# A nanobody against a Chitinophaga DUF3253 protein

The target is a DUF3253 domain-containing protein from Chitinophaga, and the sequence used may represent just one domain of it. The site combines a helical surface with a short stretch of strand and neighbouring loops.

Target sequence: MHQNSIISKQIISTVTQRGPDKSTCPSEIARMLFADNWRDYMQQVRDVAIDLQKKGLIIITQKGLPVDINDFKGPIRIKLQNKL

Starting nanobody: QVQLVESGGGLVQAGGSLRLSCAASGFISNVWRMEWYRQAPGKEREGVAFIYPTGHGTRYADSVKGRFTISRDNAKNTVYLQMNSLKPEDTAVYYCNVAALRGDLEQERYWGQGTQVTVSA

Predicted structure:
């Protein structure tokens, strides 16, 4: 889907610009891309973030700790995968 | 095919310094991350340091923090590892690795053949 590619690129661009010690969140990404309808895209942004983590590019965290991408709820942060 | 070539290894006394270099034999597009690894005899390869080519963010293994510095040449896909205060336990073959992003965002990795670093007591 075209939207998944756009979402992927925005996530990668945002986390790269901020560096490995800072993060973003799905609502921020959705607002950047979908302004008026950003809430409708929250789950799609989360799903794309899961795919990017599977590719080893980012890590999804809650309260600074990695989540189980198969079983998590609530607000998340997205940041560069920075483990050696 | 593009190959990575490490250089700058050698024999040095404990407390000494070496600077490793890693250069590609050709062009690599869409570089995501540049990394140094090392492997001592009888041990598994371990990550030493990495740097993103956008100039943001470096990471170091705890065993080398404060002693090693990774850097890059902005005009080239060349990465450096300045190694100071070397210890015998730093003895290893050092490898560089470049991760590039494919169109499907999978990482494609390029490895060098390594350069030997030996630190004598």
């Amino acid at each position: 889907m075209h939207q998944n590619s756009i979402i992927s690129k925005q996530i990668i661009s945002t986390v790269t610009q901020r560096g490995p010690d800072k993060s973003t969140c799905p609502s921020e990404i959705a607002r950047m891309l979908f302004a008026d309808n950003w809430r409708d895209y929250m789950q799609q942004v989360r799903d794309v973030a899961i795919d990017l983590q599977k590719k080893g590019l980012i890590i999804i965290t809650q309260k600074g700790l990695p989540v189980d991408i198969n079983d998590f709820k609530g607000p998340i942060r997205i940041k560069l995968q920075n483990k050696l | 095919q593009v190959q990575l070539v490490e250089s700058g290894g050698g024999l040095v006394q404990a407390g000494g310094s070496l600077r490793l270099s890693c250069a590609a034999s050709g062009f690599i597009s869409n570089v995501w991350r540049m990394e140094w690894y090392r492997q001592a005899p009888g041990k598994e390869r371990e990550g030493v340091a990495f740097i993103y080519p956008t100039g943001h963010g470096t990471r170091y293994a705890d065993s080398v923090k404060g002693r090693f510095t990774i850097s890059r040449d902005n005009a080239k896909n060349t990465v450096y590892l300045q190694m100071n205060s070397l210890k015998p336990e730093d003895t290893a073959v050092y490898y560089c690795n470049v991760a590039a992003l494919r169109g499907d965002l999978e990482q494609e990795r390029y490895w060098g053949q390594g350069t030997q670093v030996t630190v004598s007591a």

Residues are numbered sequentially along each chain, not by an antibody scheme. Every structure and every verdict on binding here is computed, and none is measured.

In the starting model, W32 in the binder's CDR1 rests on target I12, L57 and L80, while binder R33 hydrogen-bonds to the backbone of target Q81. CDR2 faces the loops around target P20 and N82, and CDR3 lies along target K55 to L57. Each round alters the working design, the best found up to that point, and is compared with it.

## CDR3 and the edge of CDR2

Round 1 makes L105→F/Q107→K in CDR3, and the modelled interface improves. The leucine packs against target K55, whereas the phenylalanine reaches target S8, K9, I12 and L52. Its broad ring plausibly suits this patch of aliphatic side chains. K107 keeps the contact with target L57 but gives up the glutamine's hydrogen bonds to the backbone of target K55 and G56. Elsewhere, binder R33 adds a hydrogen bond to target Q81, and binder E106 loses its salt bridge with target K55. Neither change can be credited alone, and both pass into the working design.

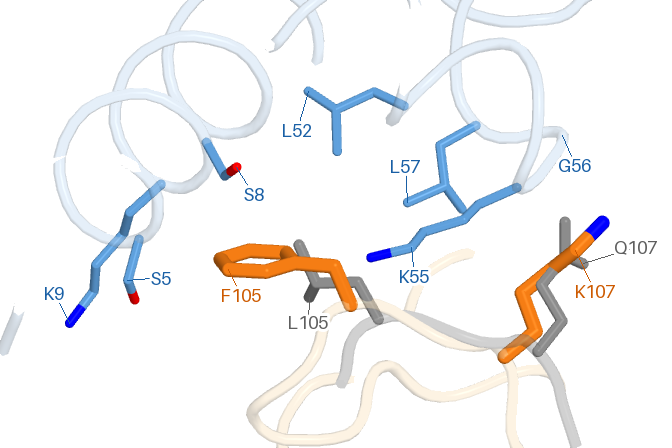
L105→F/Q107→K beside target S8, K9, L52 and L57, with old side chains in gray, new ones in orange and target residues in blue. The close-ups each come from a single predicted structure, whose polar contacts are dashed; the text goes by what most predictions agree on, which may be fewer bonds.

With G47→S/F50→Y in round 2, predicted affinity decreases. Framework S47 settles against target L84, which the glycine only grazes. In CDR2, Y50 preserves the packing on target N82 and L84 and adds a hydrogen bond to the N82 backbone. However, binder R33 loses both its hydrogen bonds to target Q81, a cost that may outweigh the gains. The pair is dropped.

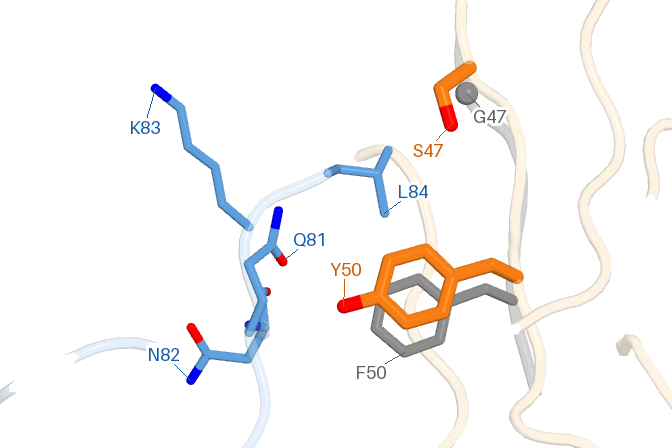
G47→S/F50→Y with target Q81 to L84.

Round 3 tries D104→Q in CDR3, and the modelled interaction gets weaker. Both residues hydrogen-bond to target K55 through their own backbone, and the salt bridge from binder E106 to that lysine even returns. The contacts do not explain the decline, though removing a negative charge near a lysine could contribute. D104 stays.

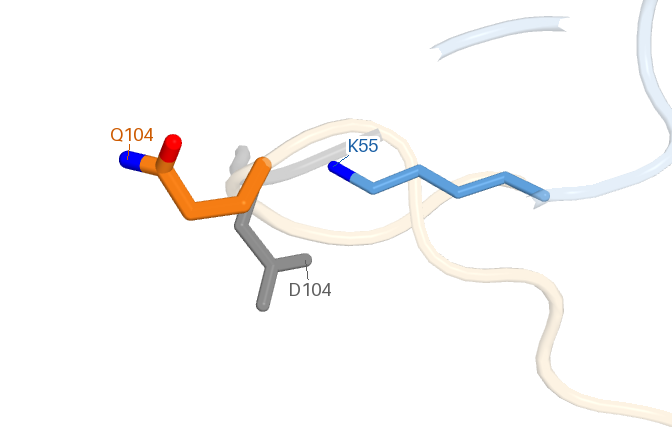
D104→Q next to target K55.

The round 4 variant, F105→L/K107→E, is expected to be a weaker binder. Leucine still touches target S8 and K9 but misses I12 and L52, the most hydrophobic part of the ring's footprint. E107 packs on target L57 as the lysine does. Binder R33 trades a hydrogen bond to target Q81 for one to the K83 backbone, binder R59 gains packing on target N82, and the E106 salt bridge reappears. These additions apparently fail to compensate, and the working design stands.

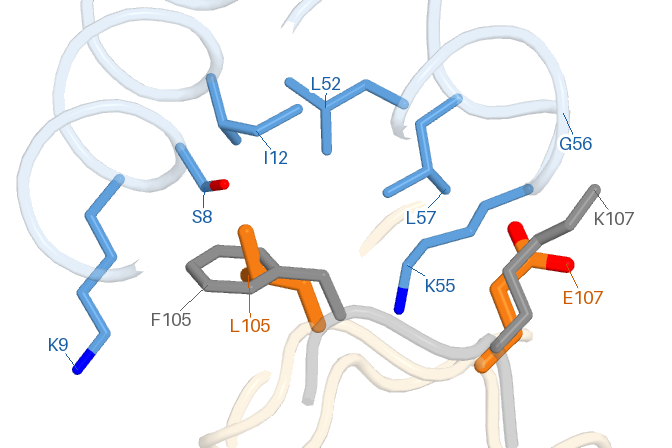
F105→L/K107→E among target S8, K9, I12, L52 and L57.

## The nonpolar contacts of CDR2 and CDR3

Round 5 introduces L101→F/F105→Y, and the modelled interface deteriorates sharply. In the working design, L101 lies on target L57 and F105 covers the helical patch. The variant has no reliably predicted binding position, so its contacts are unknown. A larger residue at 101 might crowd the interface, or a hydroxyl at 105 might be costly to bury. Neither change is kept.

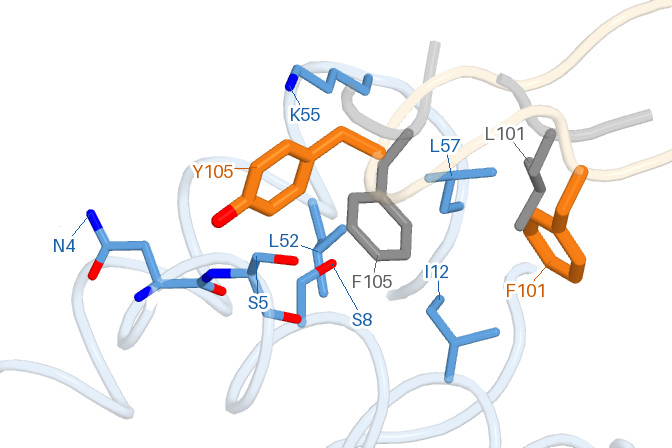
L101→F/F105→Y near target S8, I12, L52 and L57.

Predicted affinity falls steeply in round 6, with F50→V/Y52→R. This removes two CDR2 rings: F50, which packs on target N82 and L84, and Y52, which packs on target P20 and L80 and hydrogen-bonds to the Q81 backbone. No dependable complex emerges. A short branched side chain and a flexible charged one may be poor substitutes for these flat surfaces, and both rings are retained.

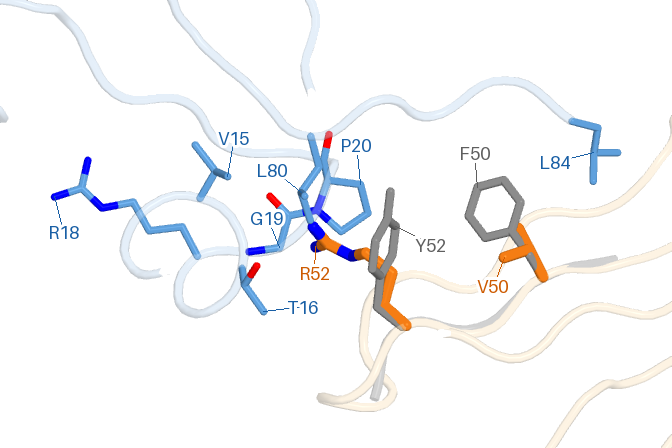
F50→V/Y52→R laid onto the earlier design's pose, near target P20, L80 and L84.

In round 7, G47→Q/L101→G makes the modelled interaction much weaker. Glutamine adds bulk at a framework position that skims target L84, while glycine removes the side chain that meets target L57. The binder's placement becomes uncertain, and either change could be responsible. Both are discarded.

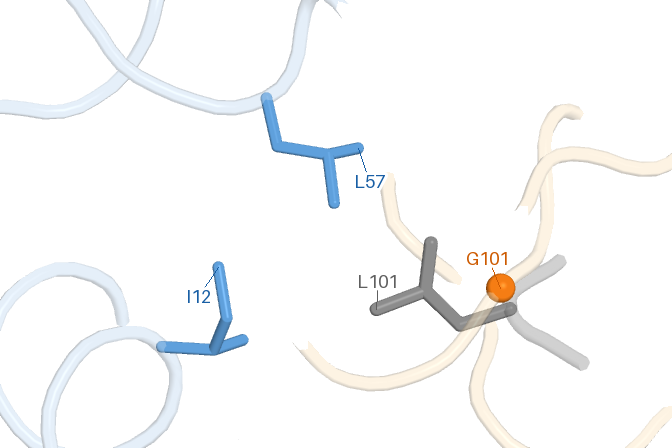
L101→G laid onto the earlier design's pose, with target I12 and L57.

Round 8 makes the single change F105→I, and predicted affinity decreases greatly. The ring's fit against target S8, K9, I12 and L52 gives way to a complex that cannot be modelled with confidence. Since isoleucine is also hydrophobic, shape and reach probably matter here. Leucine does support a bound model, so isoleucine's branching close to the backbone may be an added handicap. F105 remains.

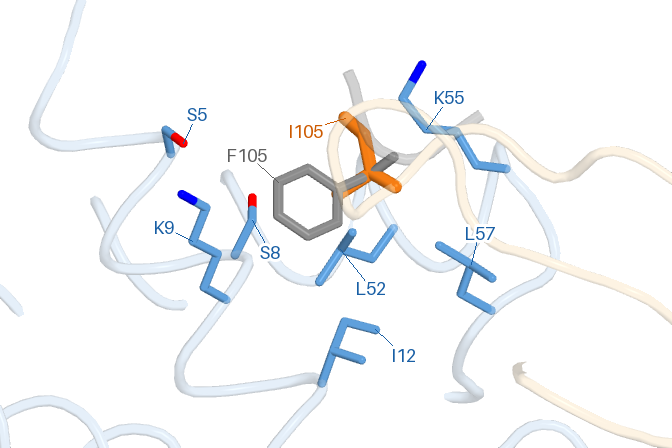
F105→I facing target S8, K9, I12 and L52.

Y52→E/F105→E, in round 9, is expected to give a far weaker binder. Carboxylates replace the rings that cover target P20 and L80 on one side and I12 and L52 on the other, and the prediction settles on no clear arrangement. Stripping water from a charge to place it against nonpolar groups is generally expensive, which may apply at either position. The pair is set aside.

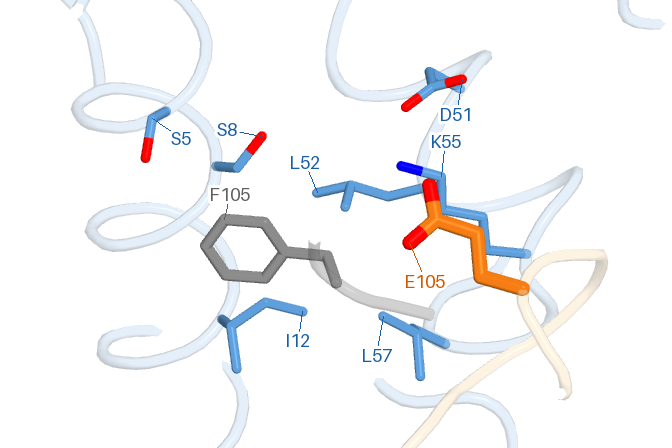
F105→E laid onto the earlier design's pose, near target I12, L52 and K55.

Round 10 brings T54→N/F105→D, and the modelled interface deteriorates markedly. In CDR2, T54 brushes target T16, while N54 finds no lasting partner. D105 touches target L52 and K55 and forms a salt bridge with the lysine, but abandons S8, K9 and I12. Binder D104 shifts its hydrogen bond from target K55 to S5, and binder E106 comes away from K55. The new ion pair seems a poor exchange for the ring's packing, and the working design is unchanged.

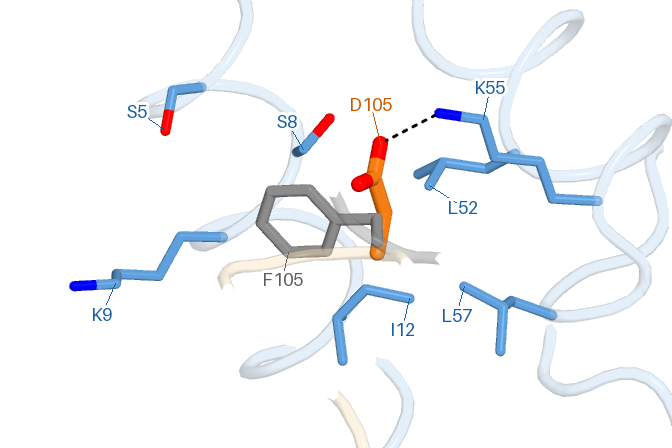
T54→N/F105→D at binder position 105, with target S8, K9, I12, L52 and K55.

## Opposite the target's K55 and P20

For E106→Y in round 11, predicted affinity decreases. Glutamate and tyrosine both pack against target K55 from CDR3, so the contacts offer no explanation. The glutamate's charge may help even without a salt bridge, but that is conjecture. The change is not adopted in this round.

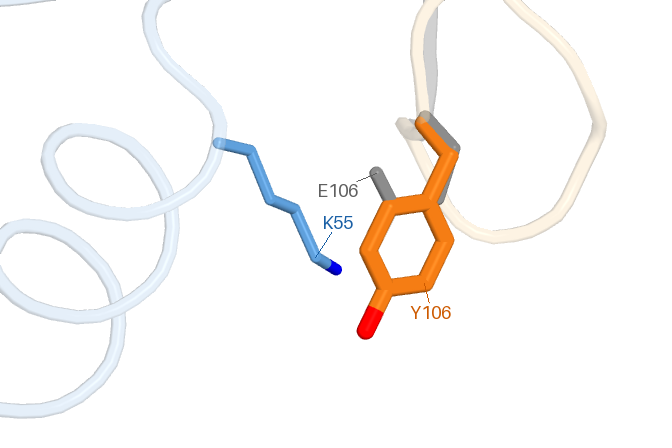
E106→Y alongside target K55.

Round 12 tests Y52→G/T54→Q, and the modelled interaction gets far weaker. Glycine leaves no side chain to cover target P20 and L80, and glutamine lengthens a residue that only just reaches target T16. No trustworthy binding geometry results. The missing ring is a likely cause, though not an isolated one, and the variant is dropped.

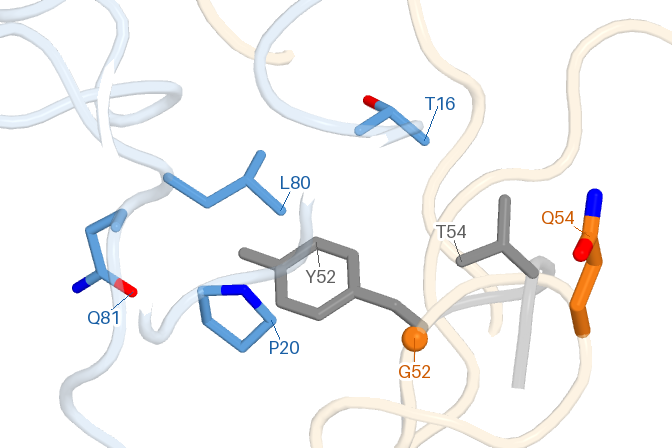
Y52→G/T54→Q laid onto the earlier design's pose, with target T16, P20, L80 and Q81.

A49→G/E106→P follows in round 13, with a large drop in predicted affinity. Framework A49 has only a glancing contact with target L84, and E106 lies against target K55. With the variant's position unresolved, the cause is open: glycine could loosen the framework strand, or proline could distort CDR3 right beside F105. Neither is carried forward.

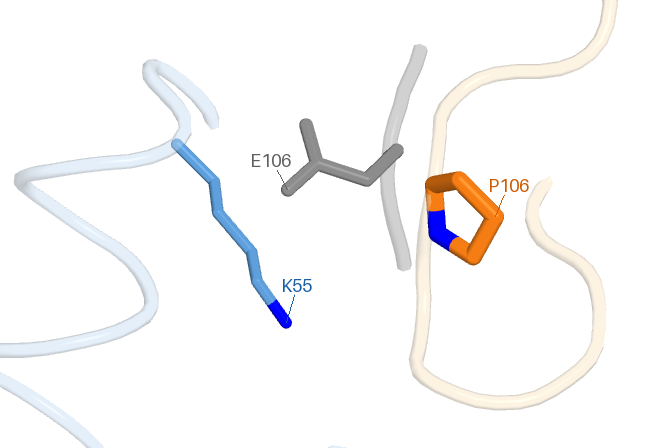
E106→P beside target K55.

In round 14, Y52→Q/F105→V causes the modelled interface to deteriorate severely. Glutamine can form hydrogen bonds but offers target P20 and L80 no ring, and valine is shorter than the isoleucine already tried against the helical patch. Again there is no convincing complex to inspect, and the aromatic residues stay.

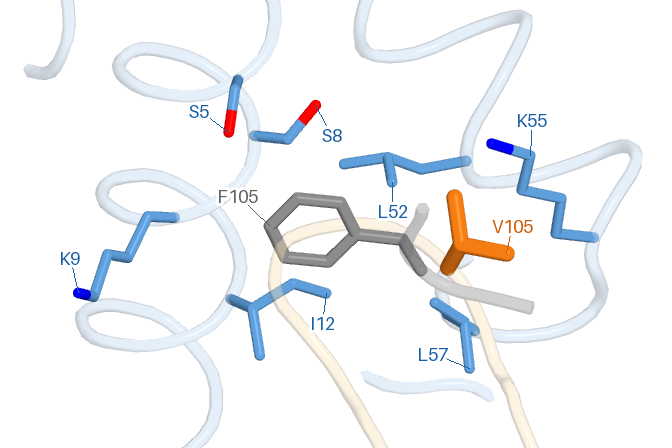
F105→V laid onto the earlier design's pose, near target S8, K9, I12 and L52.

Round 15 yields Y52→H/F105→G, expected to be a much weaker binder. Histidine presents a smaller, more polar ring to target P20 and L80, while glycine leaves target I12 and L52 without their partner. The binder cannot be placed reliably. Because losing F105 could be enough by itself, this says little about histidine. Both changes are rejected.

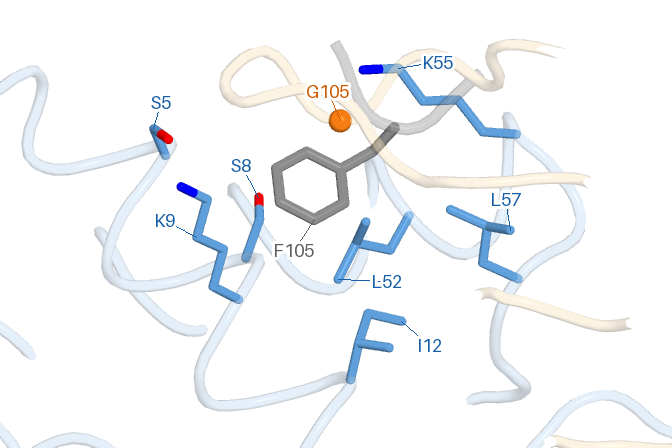
F105→G opposite target S8, K9, I12 and L52.

With Y52→W in round 16, the modelled interaction gets stronger. Tryptophan keeps the packing on target P20 and L80 and extends it to N82, while the tyrosine's hydrogen bond to the Q81 backbone disappears. Around target N82, binder R59 gains contact and binder F50 loses it. This single change suggests that a broad aromatic face is worth more here than the hydroxyl's hydrogen bond. W52 joins the working design.

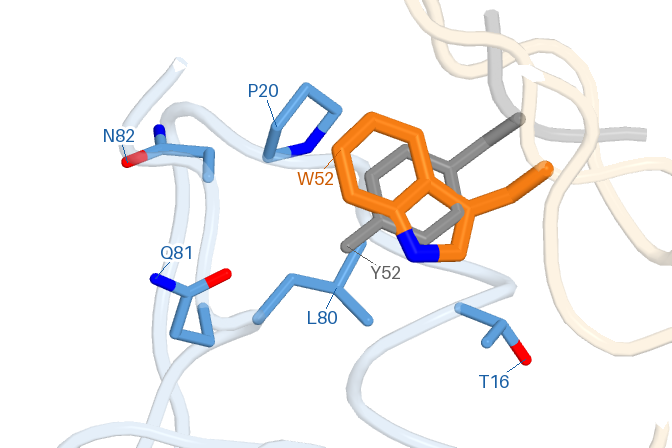
Y52→W with target T16, P20, L80, Q81 and N82.

## The flanks of the interface

Round 17 applies F50→W/T54→L, and predicted affinity decreases sharply. F50 now rests on target L84 alone, and T54 still skims target T16. Enlarging both leaves the binding arrangement in doubt. There may be too little room around W52, although the pair cannot show which change is at fault. F50 and T54 are retained.

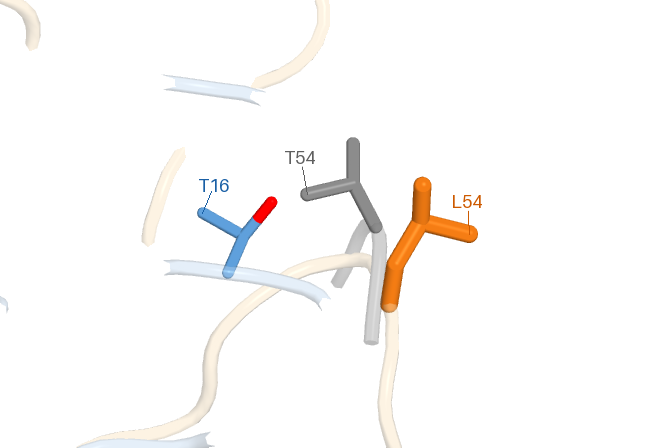
T54→L laid onto the earlier design's pose, next to target T16.

The modelled interface deteriorates greatly in round 18, with F50→E/K107→L. E50 contacts target N82 and L84, but brings a charge beside the leucine. In the current working design, K107 packs on target G56 and L57 and hydrogen-bonds to the G56 backbone, whereas L107 keeps only the L57 contact. Binder R33 also loses a hydrogen bond to target Q81. Any of these could contribute, and the pair is discarded.

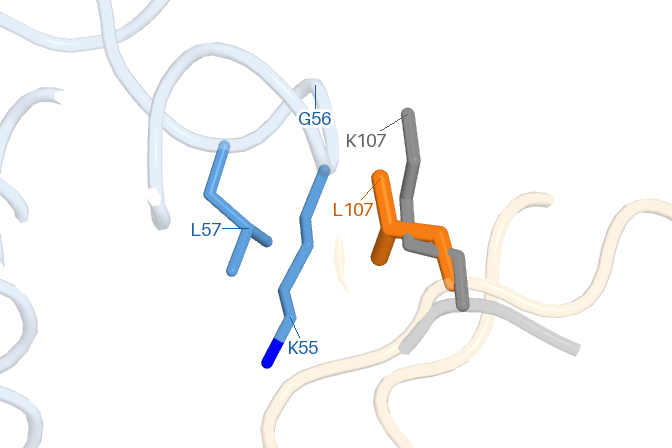
K107→L beside target K55, G56 and L57.

Round 19 combines G103→E/E106→Y in CDR3, and predicted affinity increases. Position 103 makes no persistent target contact as either residue, and Y106 packs on target K55 as the glutamate does, so the contacts do not account for the gain. E106→Y alone was unfavourable in round 11. Perhaps E103 restores the loop's negative charge or alters its shape, but W52 has also arrived since then. Both changes are kept.

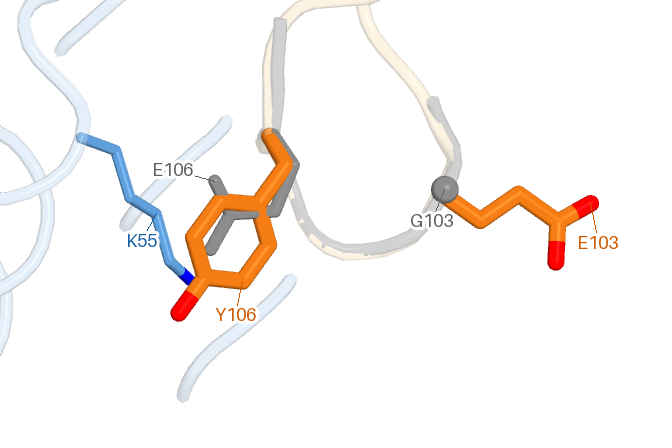
G103→E/E106→Y with target K55.

## The interface as a whole

The round 19 design is the best overall, carrying Y52→W/G103→E/L105→F/E106→Y/Q107→K relative to the start. It is expected to be a far stronger binder than the starting nanobody, and its interface is predicted with confidence.

Final nanobody: QVQLVESGGGLVQAGGSLRLSCAASGFISNVWRMEWYRQAPGKEREGVAFIWPTGHGTRYADSVKGRFTISRDNAKNTVYLQMNSLKPEDTAVYYCNVAALREDFYKERYWGQGTQVTVSA

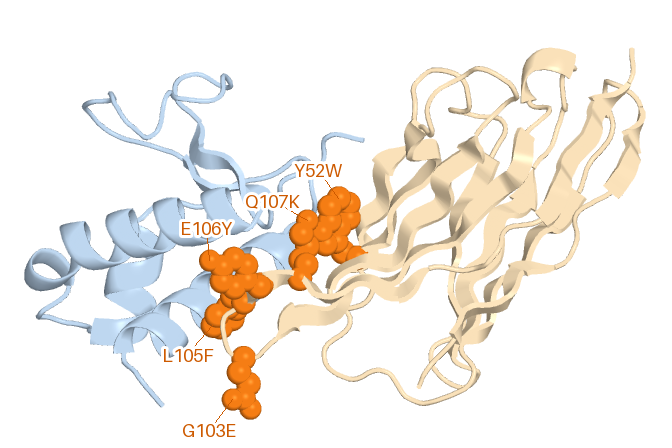
The whole final complex, with the target in pale blue, the binder in pale orange and side chains that differ from the start as orange spheres.

The predictions favor aromatic side chains at two places. Phenylalanine at binder position 105 covers target S5, S8, K9, I12 and L52, and tryptophan at position 52 covers target P20, L80 and N82. Binder W32, which is never varied, spans target I12, L57 and L80. Binder F50 and L101 supply nonpolar partners for target L84 and L57, and every paired change that replaces either fares worse.

Around this core, the favored model has binder R33 hydrogen-bonding to target Q81, and binder R59 to the backbone of target N82. Along target K55 to L57, it uses aspartate at binder position 104 and lysine at 107, with tyrosine at 106 supported only in the company of E103 and W52.

The predictions argue against small, aliphatic or acidic residues at 105, and against giving up the large ring at 52. They also discourage adding bulk at 50 and 54 together, or trading packing for a salt bridge with target K55, which the best design does without.